Substitutions in a minibinder directed at a TfoX/Sxy family protein

The target was a TfoX/Sxy family protein with the sequence: MAVSDDFLNYVVDQLRPWGAVSVRRMFGGAGLYREGKMFGLIAEDVAYLKVDDSNRADFVKAGSAPFNPYPDKGKTTVMSYYEIPPEVLENPAELSQWAQRSFEIQGQKKEKPGKRHAKTA

The starting design was a 68-residue minibinder with the sequence: DDAEYIEEFQRNSAIFRRLARRLARRFGVETDEEAIRNRSEAFIGLLQEFIRRQGLTKEDLERILAED

Structure prediction before any mutation:
Amino acid sequence: MAVSDDFLNYVVDQLRPWGAVSVRRMFGGAGLYREGKMFGLIAEDVAYLKVDDSNRADFVKAGSAPFNPYPDKGKTTVMSYYEIPPEVLENPAELSQWAQRSFEIQGQKKEKPGKRHAKTA
Amino acid sequence: DDAEYIEEFQRNSAIFRRLARRLARRFGVETDEEAIRNRSEAFIGLLQEFIRRQGLTKEDLERILAED
Repeated sequence: MAVSDDFLNYVVDQLRPWGAVSVRRMFGGAGLYREGKMFGLIAEDVAYLKVDDSNRADFVKAGSAPFNPYPDKGKTTVMSYYEIPPEVLENPAELSQWAQRSFEIQGQKKEKPGKRHAKTA
Repeated sequence: DDAEYIEEFQRNSAIFRRLARRLARRFGVETDEEAIRNRSEAFIGLLQEFIRRQGLTKEDLERILAED
């Protein structure tokens, strides 16, 4: 099923205390953006946040799984977006903290070290 | 296998972009041109999930790519 408007609006409302979030619908799901950076996504009325080595353990301990577009396949690509724990999603203050880490991860990835020093002149 | 076929489209950026745009037009769903251009991880995953949810086979995708 495509993402329902009710669920999408709920997720955006829960994120409102954190900051200005924009949504871009794509193929029945949605990308969640702040300042032009995608920090999360929604698929089949499940919301996900961007994960790397710095925050993966928090999601794993909460029992969250990565977004998997092909759940039945043995060769499924494991994506670096994990389900937001329900107790976090229900708590805007906690959600804001988790979303901020995902947003920072996306901002840090754009500033790869090699590019930072390419411009010497 | 439909999952393997989609991975092949991911490796061919021109075909991937064409498929994404044609599927959006055919099914009347929204897409994101920036994500198409960048082939973002999340966009590819959402497109793959959409294709799966619609029950589209490799033959269906080939037919859609051949239209127009």

All structures and effects on binding described here came from computational prediction, and none was measured in a laboratory.

Round 1 combined E30D, G45L, Q48E and E49W, and as long as these were included, the binder was predicted to underperform the starting design. Binder E30 had formed a backbone hydrogen bond with target F27, which D30 lacked. In the binder's helix 4, L45 reached target Y81, E48 added a hydrogen bond to target Y70, and W49 lay against target A43, E44 and F67 but no longer P69. The decline could not be assigned to any one substitution, and the set was dropped.

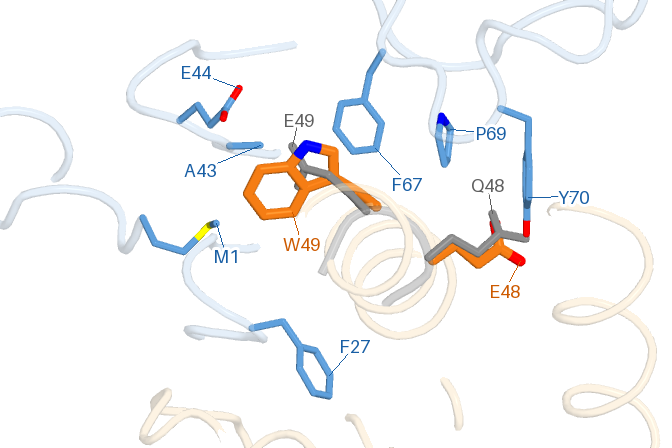
Binder substitutions E49W and Q48E, with old side chains in gray, new ones in orange, and target residues including E44, F67, P69 and Y70 in blue. Only one of the repeated predictions is pictured each time, with dashes for its possible hydrogen bonds; the text goes by what most predictions agree on, which may be fewer bonds.

With E49Q in place in round 2, the modelled binder appeared to outbind the starting design. Binder E49, in helix 4, had held its negative charge close to that of target E44. Glutamine, similar in size but neutral, kept the contacts with target F67 and P69 and formed a hydrogen bond to E44. The gain probably came from turning a repulsion into a favorable polar contact. E49Q was carried forward.

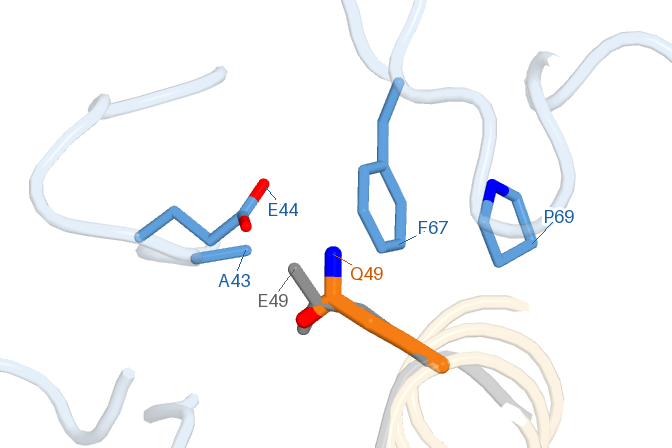
Binder substitution E49Q beside target A43, E44, F67 and P69.

Once V29E was introduced in round 3, the predicted interaction weakened relative to the best design so far. V29, in the loop after the binder's helix 2, had rested against target F27. Glutamate kept that contact and added a hydrogen bond to the backbone of target G28, but this may not have repaid the cost of placing a charge beside an aromatic ring. Valine was retained.

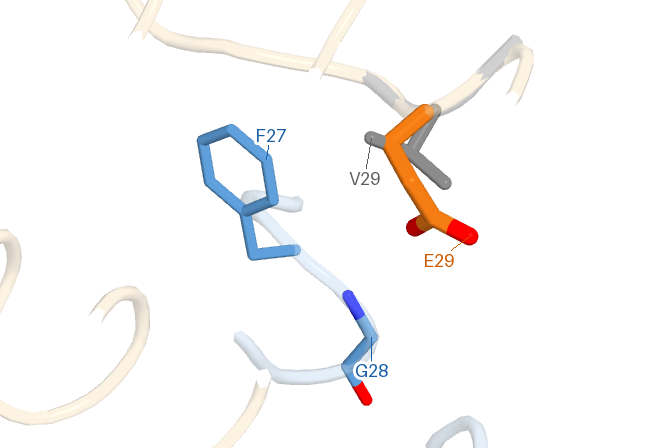
Binder substitution V29E with target F27 and G28.

Against the best design so far, A35W in round 4 was predicted to make a much poorer binder. A35, in the binder's helix 3, had touched target M26. Tryptophan did so too and also hydrogen-bonded to target Y33, while binder L23 lost contact with target F27. These changes did not readily explain so large a decline, although the bulky ring may have crowded the site. The substitution was discarded.

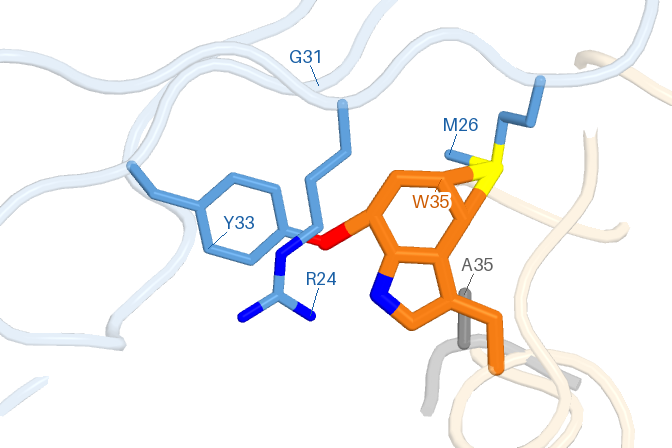
Binder substitution A35W near target R24, M26, G31 and Y33.

In round 5, the binder with A3P, E7A, Q48L and F50H was expected to bind less avidly than the best design so far. In the binder's helix 1, position 3 shifted from target Y70 to K73, and E7A removed a salt bridge with target K75. Binder L48 kept the contact with target P69 but lost the packing and backbone hydrogen bond with Y70, while H50 offered target F27 a more polar ring. Any of these could have contributed, and none was kept.

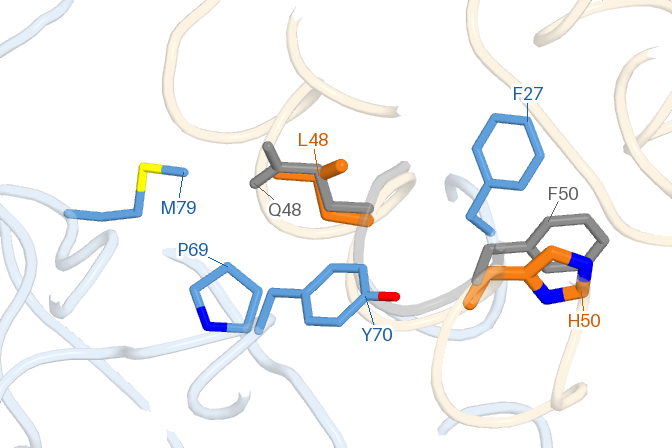
Binder substitutions Q48L and F50H with target F27, P69, Y70 and M79.

Round 6 brought A3M, D32E, E34D and E41L, and as long as it carried them, the binder was predicted to fall far short of the best design so far. E41, in the binder's helix 4, had formed a salt bridge with target K50 and hydrogen bonds to target S80, whereas leucine merely rested on target M79. Binder positions 32 and 34 stayed acidic, yet both lost their salt bridges with target R24. Binder M3 still met target Y70. The lost polar contacts were a plausible joint cause, and the set was rejected.

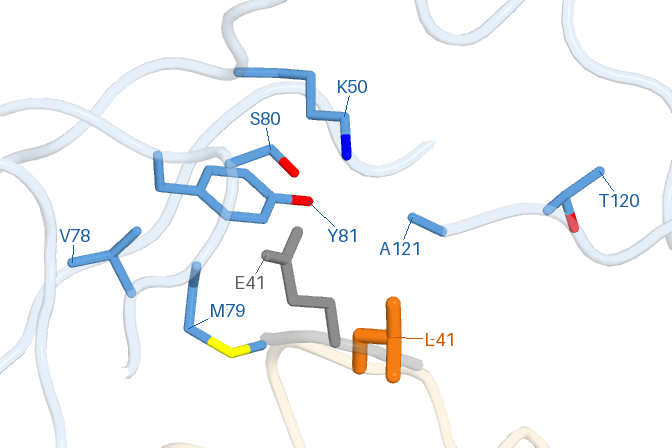
Binder substitution E41L among target residues including K50, M79, S80 and Y81.

With A3V, L46F, F50A and R53Y in place in round 7, the modelled binder appeared to underperform the best design so far by a wide margin. Binder A3 had touched target Y70. In helix 4, L46 had fitted against target M26, G29 and F67, F50 had covered target F27, and R53 had formed a salt bridge with target E44. The variant could not be placed reliably on the target, so its new contacts were unknown. It was set aside.

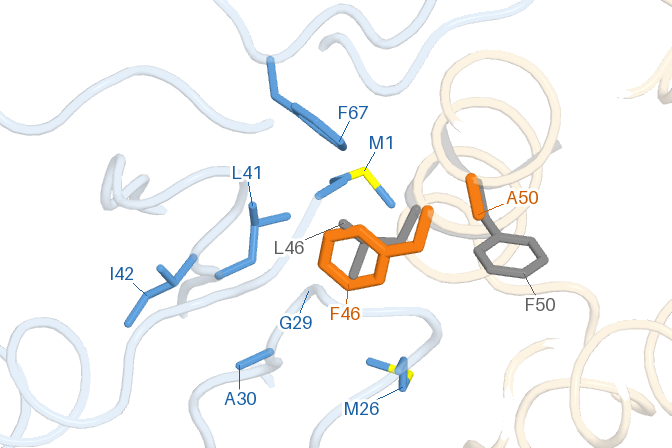
Binder substitutions L46F and F50A with target residues including M26, G29, L41 and F67.

Once A3I was introduced in round 8, the predicted interaction persisted at about the strength of the best design so far. The larger helix 1 side chain kept the contact with target Y70 and extended to target T77. Y70 gained a hydrogen bond with binder D2 but lost its packing against binder Q48, changes that may have offset each other. Alanine remained.

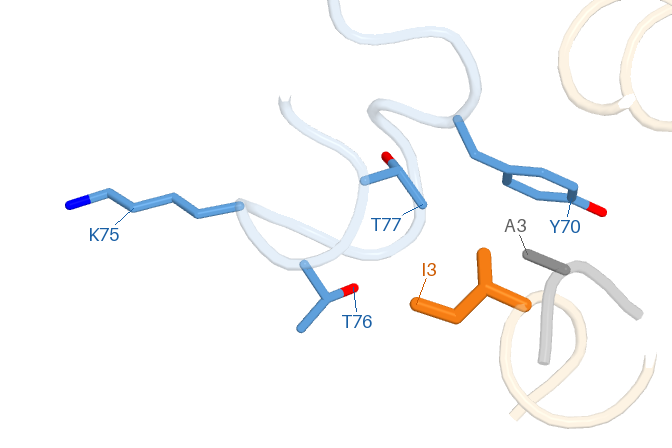
Binder substitution A3I near target Y70, K75, T76 and T77.

In round 9, E4A, S40A, F43Y and L46I were predicted to leave a far poorer binder than the best design so far. The substituted positions changed little in their contacts: binder Y43 still met target M26 and F27, I46 still met target M26, G29 and F67, and positions 4 and 40 had little or no contact either way. Elsewhere, binder T31 parted from target F27 and binder A35 from target M26. The added hydroxyl or the altered branching may have disturbed this nonpolar patch. The set was not adopted.

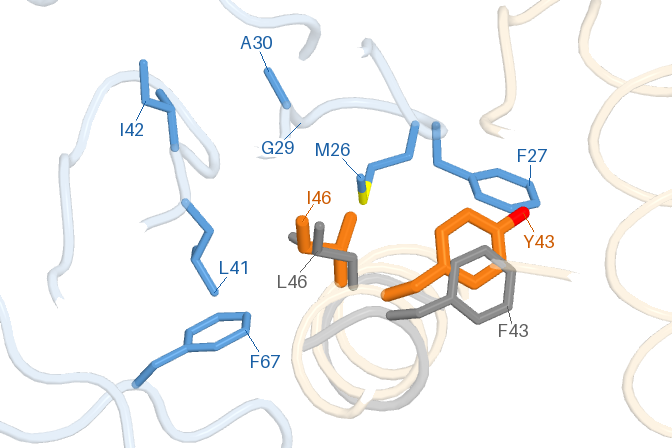
Binder substitutions L46I and F43Y against target residues including M26, F27, G29 and F67.

The binder with T31V, D32P, G45P and A66R, in round 10, was expected to bind much less avidly than the best design so far. Binder V31 kept its contact with target F27, and R66 stayed off the interface. D32P removed a salt bridge with target R24, and G45P, though it touched target F67 and M79, put a helix-breaking residue in helix 4. Binder A20, L23 and A24 all lost contact with target F27, suggesting that helix 2 had shifted. None of the substitutions was retained.

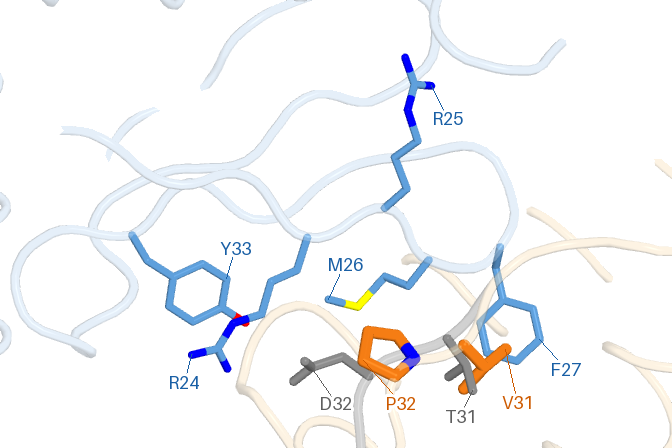
Binder substitutions D32P and T31V with target R24, R25, M26, F27 and Y33.

As long as A42V was included, in round 11, the binder was predicted to underperform the best design so far. A42, in the binder's helix 4, had sat against target M38 and Y81, and valine additionally reached target L41. However, the neighboring binder E41 lost its hydrogen bonds and packing with target S80. Extra bulk at position 42 seemed to come at the expense of the adjacent polar contacts, and valine was not kept.

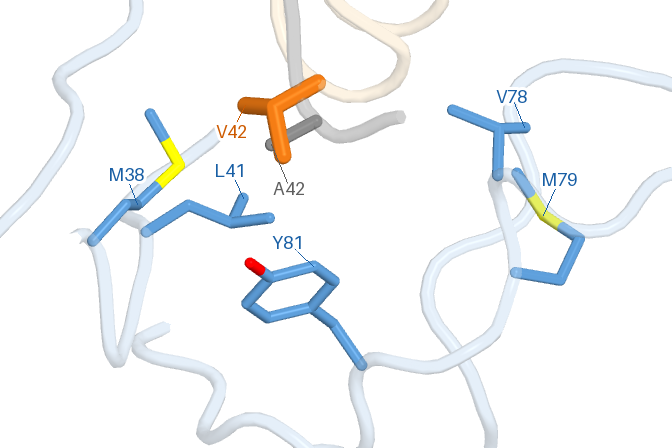
Binder substitution A42V among target residues including M38, L41 and Y81.

With F43L in place in round 12, the modelled binder appeared to outbind the best design so far. Like phenylalanine, leucine at this helix 4 position lay against target M26 and F27. Binder E41 gained contact with target Y81, while binder L23 lost contact with target F27. The contacts offered no clear explanation, though a smaller nonpolar side chain may have fitted more comfortably. F43L was carried forward alongside E49Q.

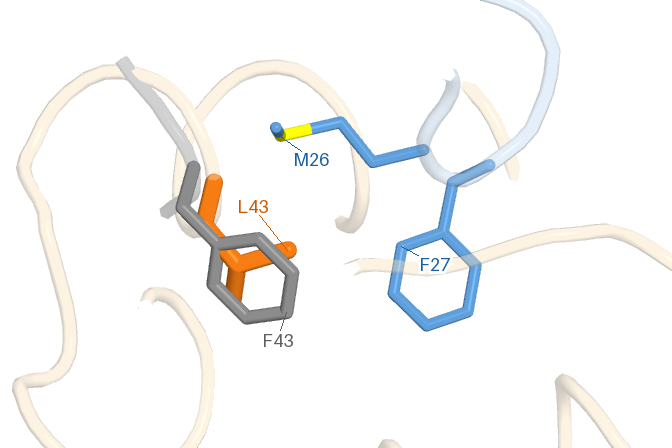
Binder substitution F43L beside target M26 and F27.

Once E41D, A42G, G45L and L47W were introduced into helix 4 in round 13, the predicted interaction strengthened beyond that of the best design so far. Binder D41 gave up target M79 and S80 but kept the salt bridge with K50, added another with K109, and hydrogen-bonded to Y81 and Q106. Binder G42 largely withdrew from target M38 and Y81, while L45 settled against target F67, P69 and Y81, where glycine had made scant contact. Binder W47, like the leucine before it, met target F27.

The richer polar network and the filled space at position 45 plausibly outweighed losses such as the contact between binder L46 and target F67. No substitution was tested alone, however, and G45L had also belonged to the unfavorable set in round 1. All four were carried forward.

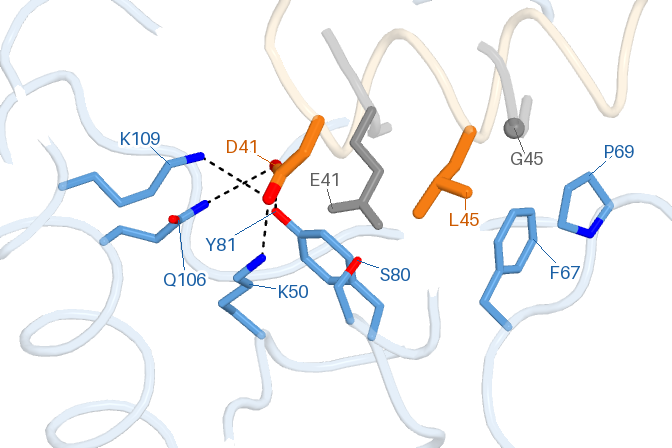
Binder substitutions E41D and G45L with target residues including K50, F67, P69, Y81, Q106 and K109.

Against the best design so far, T31Y in round 14 was predicted to yield a much poorer binder. Both side chains at this loop position touched target F27, and the only other change was a new contact between binder R53 and target E44. The contacts did not account for the decline, but the loop may have needed a compact residue here. Threonine was retained.

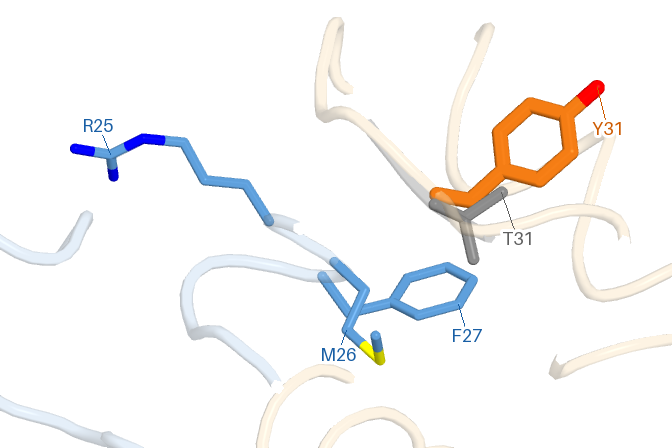
Binder substitution T31Y near target R25, M26 and F27.

In round 15, the binder with S40D was expected to bind about as avidly as the best design so far. Serine at this loop position had only grazed target M38, whereas aspartate hydrogen-bonded to target Y33. Nearby, a backbone hydrogen bond between binder E30 and target F27 gave way to one between binder D32 and target R25. Contacts seemed to have been exchanged without net benefit, and serine stayed.

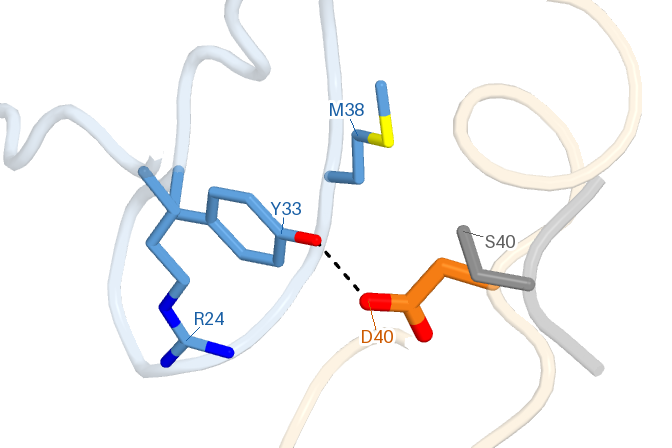
Binder substitution S40D with target R24, Y33 and M38.

As long as A3P was included, in round 16, the binder was predicted to track the best design so far closely. Proline kept the contact with target Y70 and added one with target K73. Proline is often tolerated near the start of a helix, and this result hinted that the other substitutions had caused the decline in round 5. A3P was not adopted.

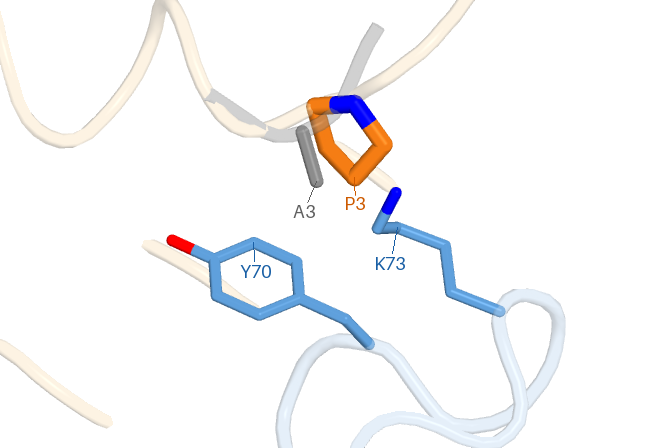
Binder substitution A3P beside target Y70 and K73.

The best design overall emerged in round 13 and carried E41D, A42G, F43L, G45L, L47W and E49Q. Its interface was modelled with confidence, and it was predicted to bind far better than the starting design. Its sequence was: DDAEYIEEFQRNSAIFRRLARRLARRFGVETDEEAIRNRSDGLILLWQQFIRRQGLTKEDLERILAED

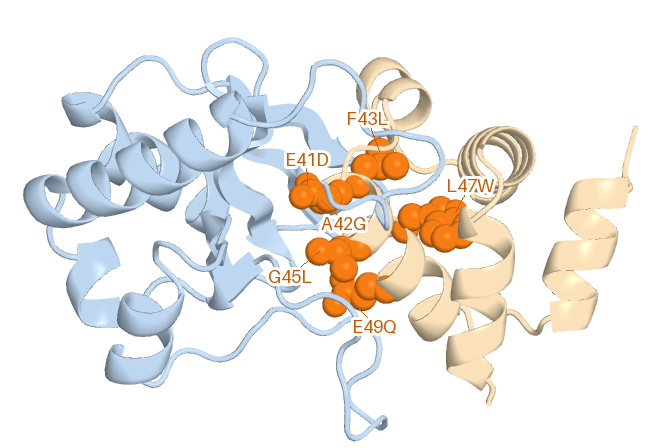
The final complex, with the target in pale blue, the binder in pale orange, and side chains that differ from the starting design as orange spheres.

Taken together, the predictions favored a nonpolar enclosure around target M26 and F27, supplied by binder A24, V29, T31, L43, L46, W47 and F50, with leucine preferred to phenylalanine at position 43. Beside it, binder E30 made a backbone hydrogen bond to target F27, and D32 paired with target R24. Along helix 4, the favored design had an acidic residue at position 41 facing target K50 and K109, a small residue at 42, leucine at 45 against target F67, P69 and Y81, and a neutral hydrogen-bonding side chain at 49 opposite target E44. Binder Q48 and R52 engaged target P69 and Y70. Among the retained substitutions, only E49Q and F43L were supported individually.

The predictions disfavored a negative charge at binder position 29 or 49 and added bulk at 31, 35 or 42, even when it created new contacts. Less certainly, because other substitutions came with them, they also argued against removing the acid at 41, stripping the ring from 50, or placing proline at 32 or 45.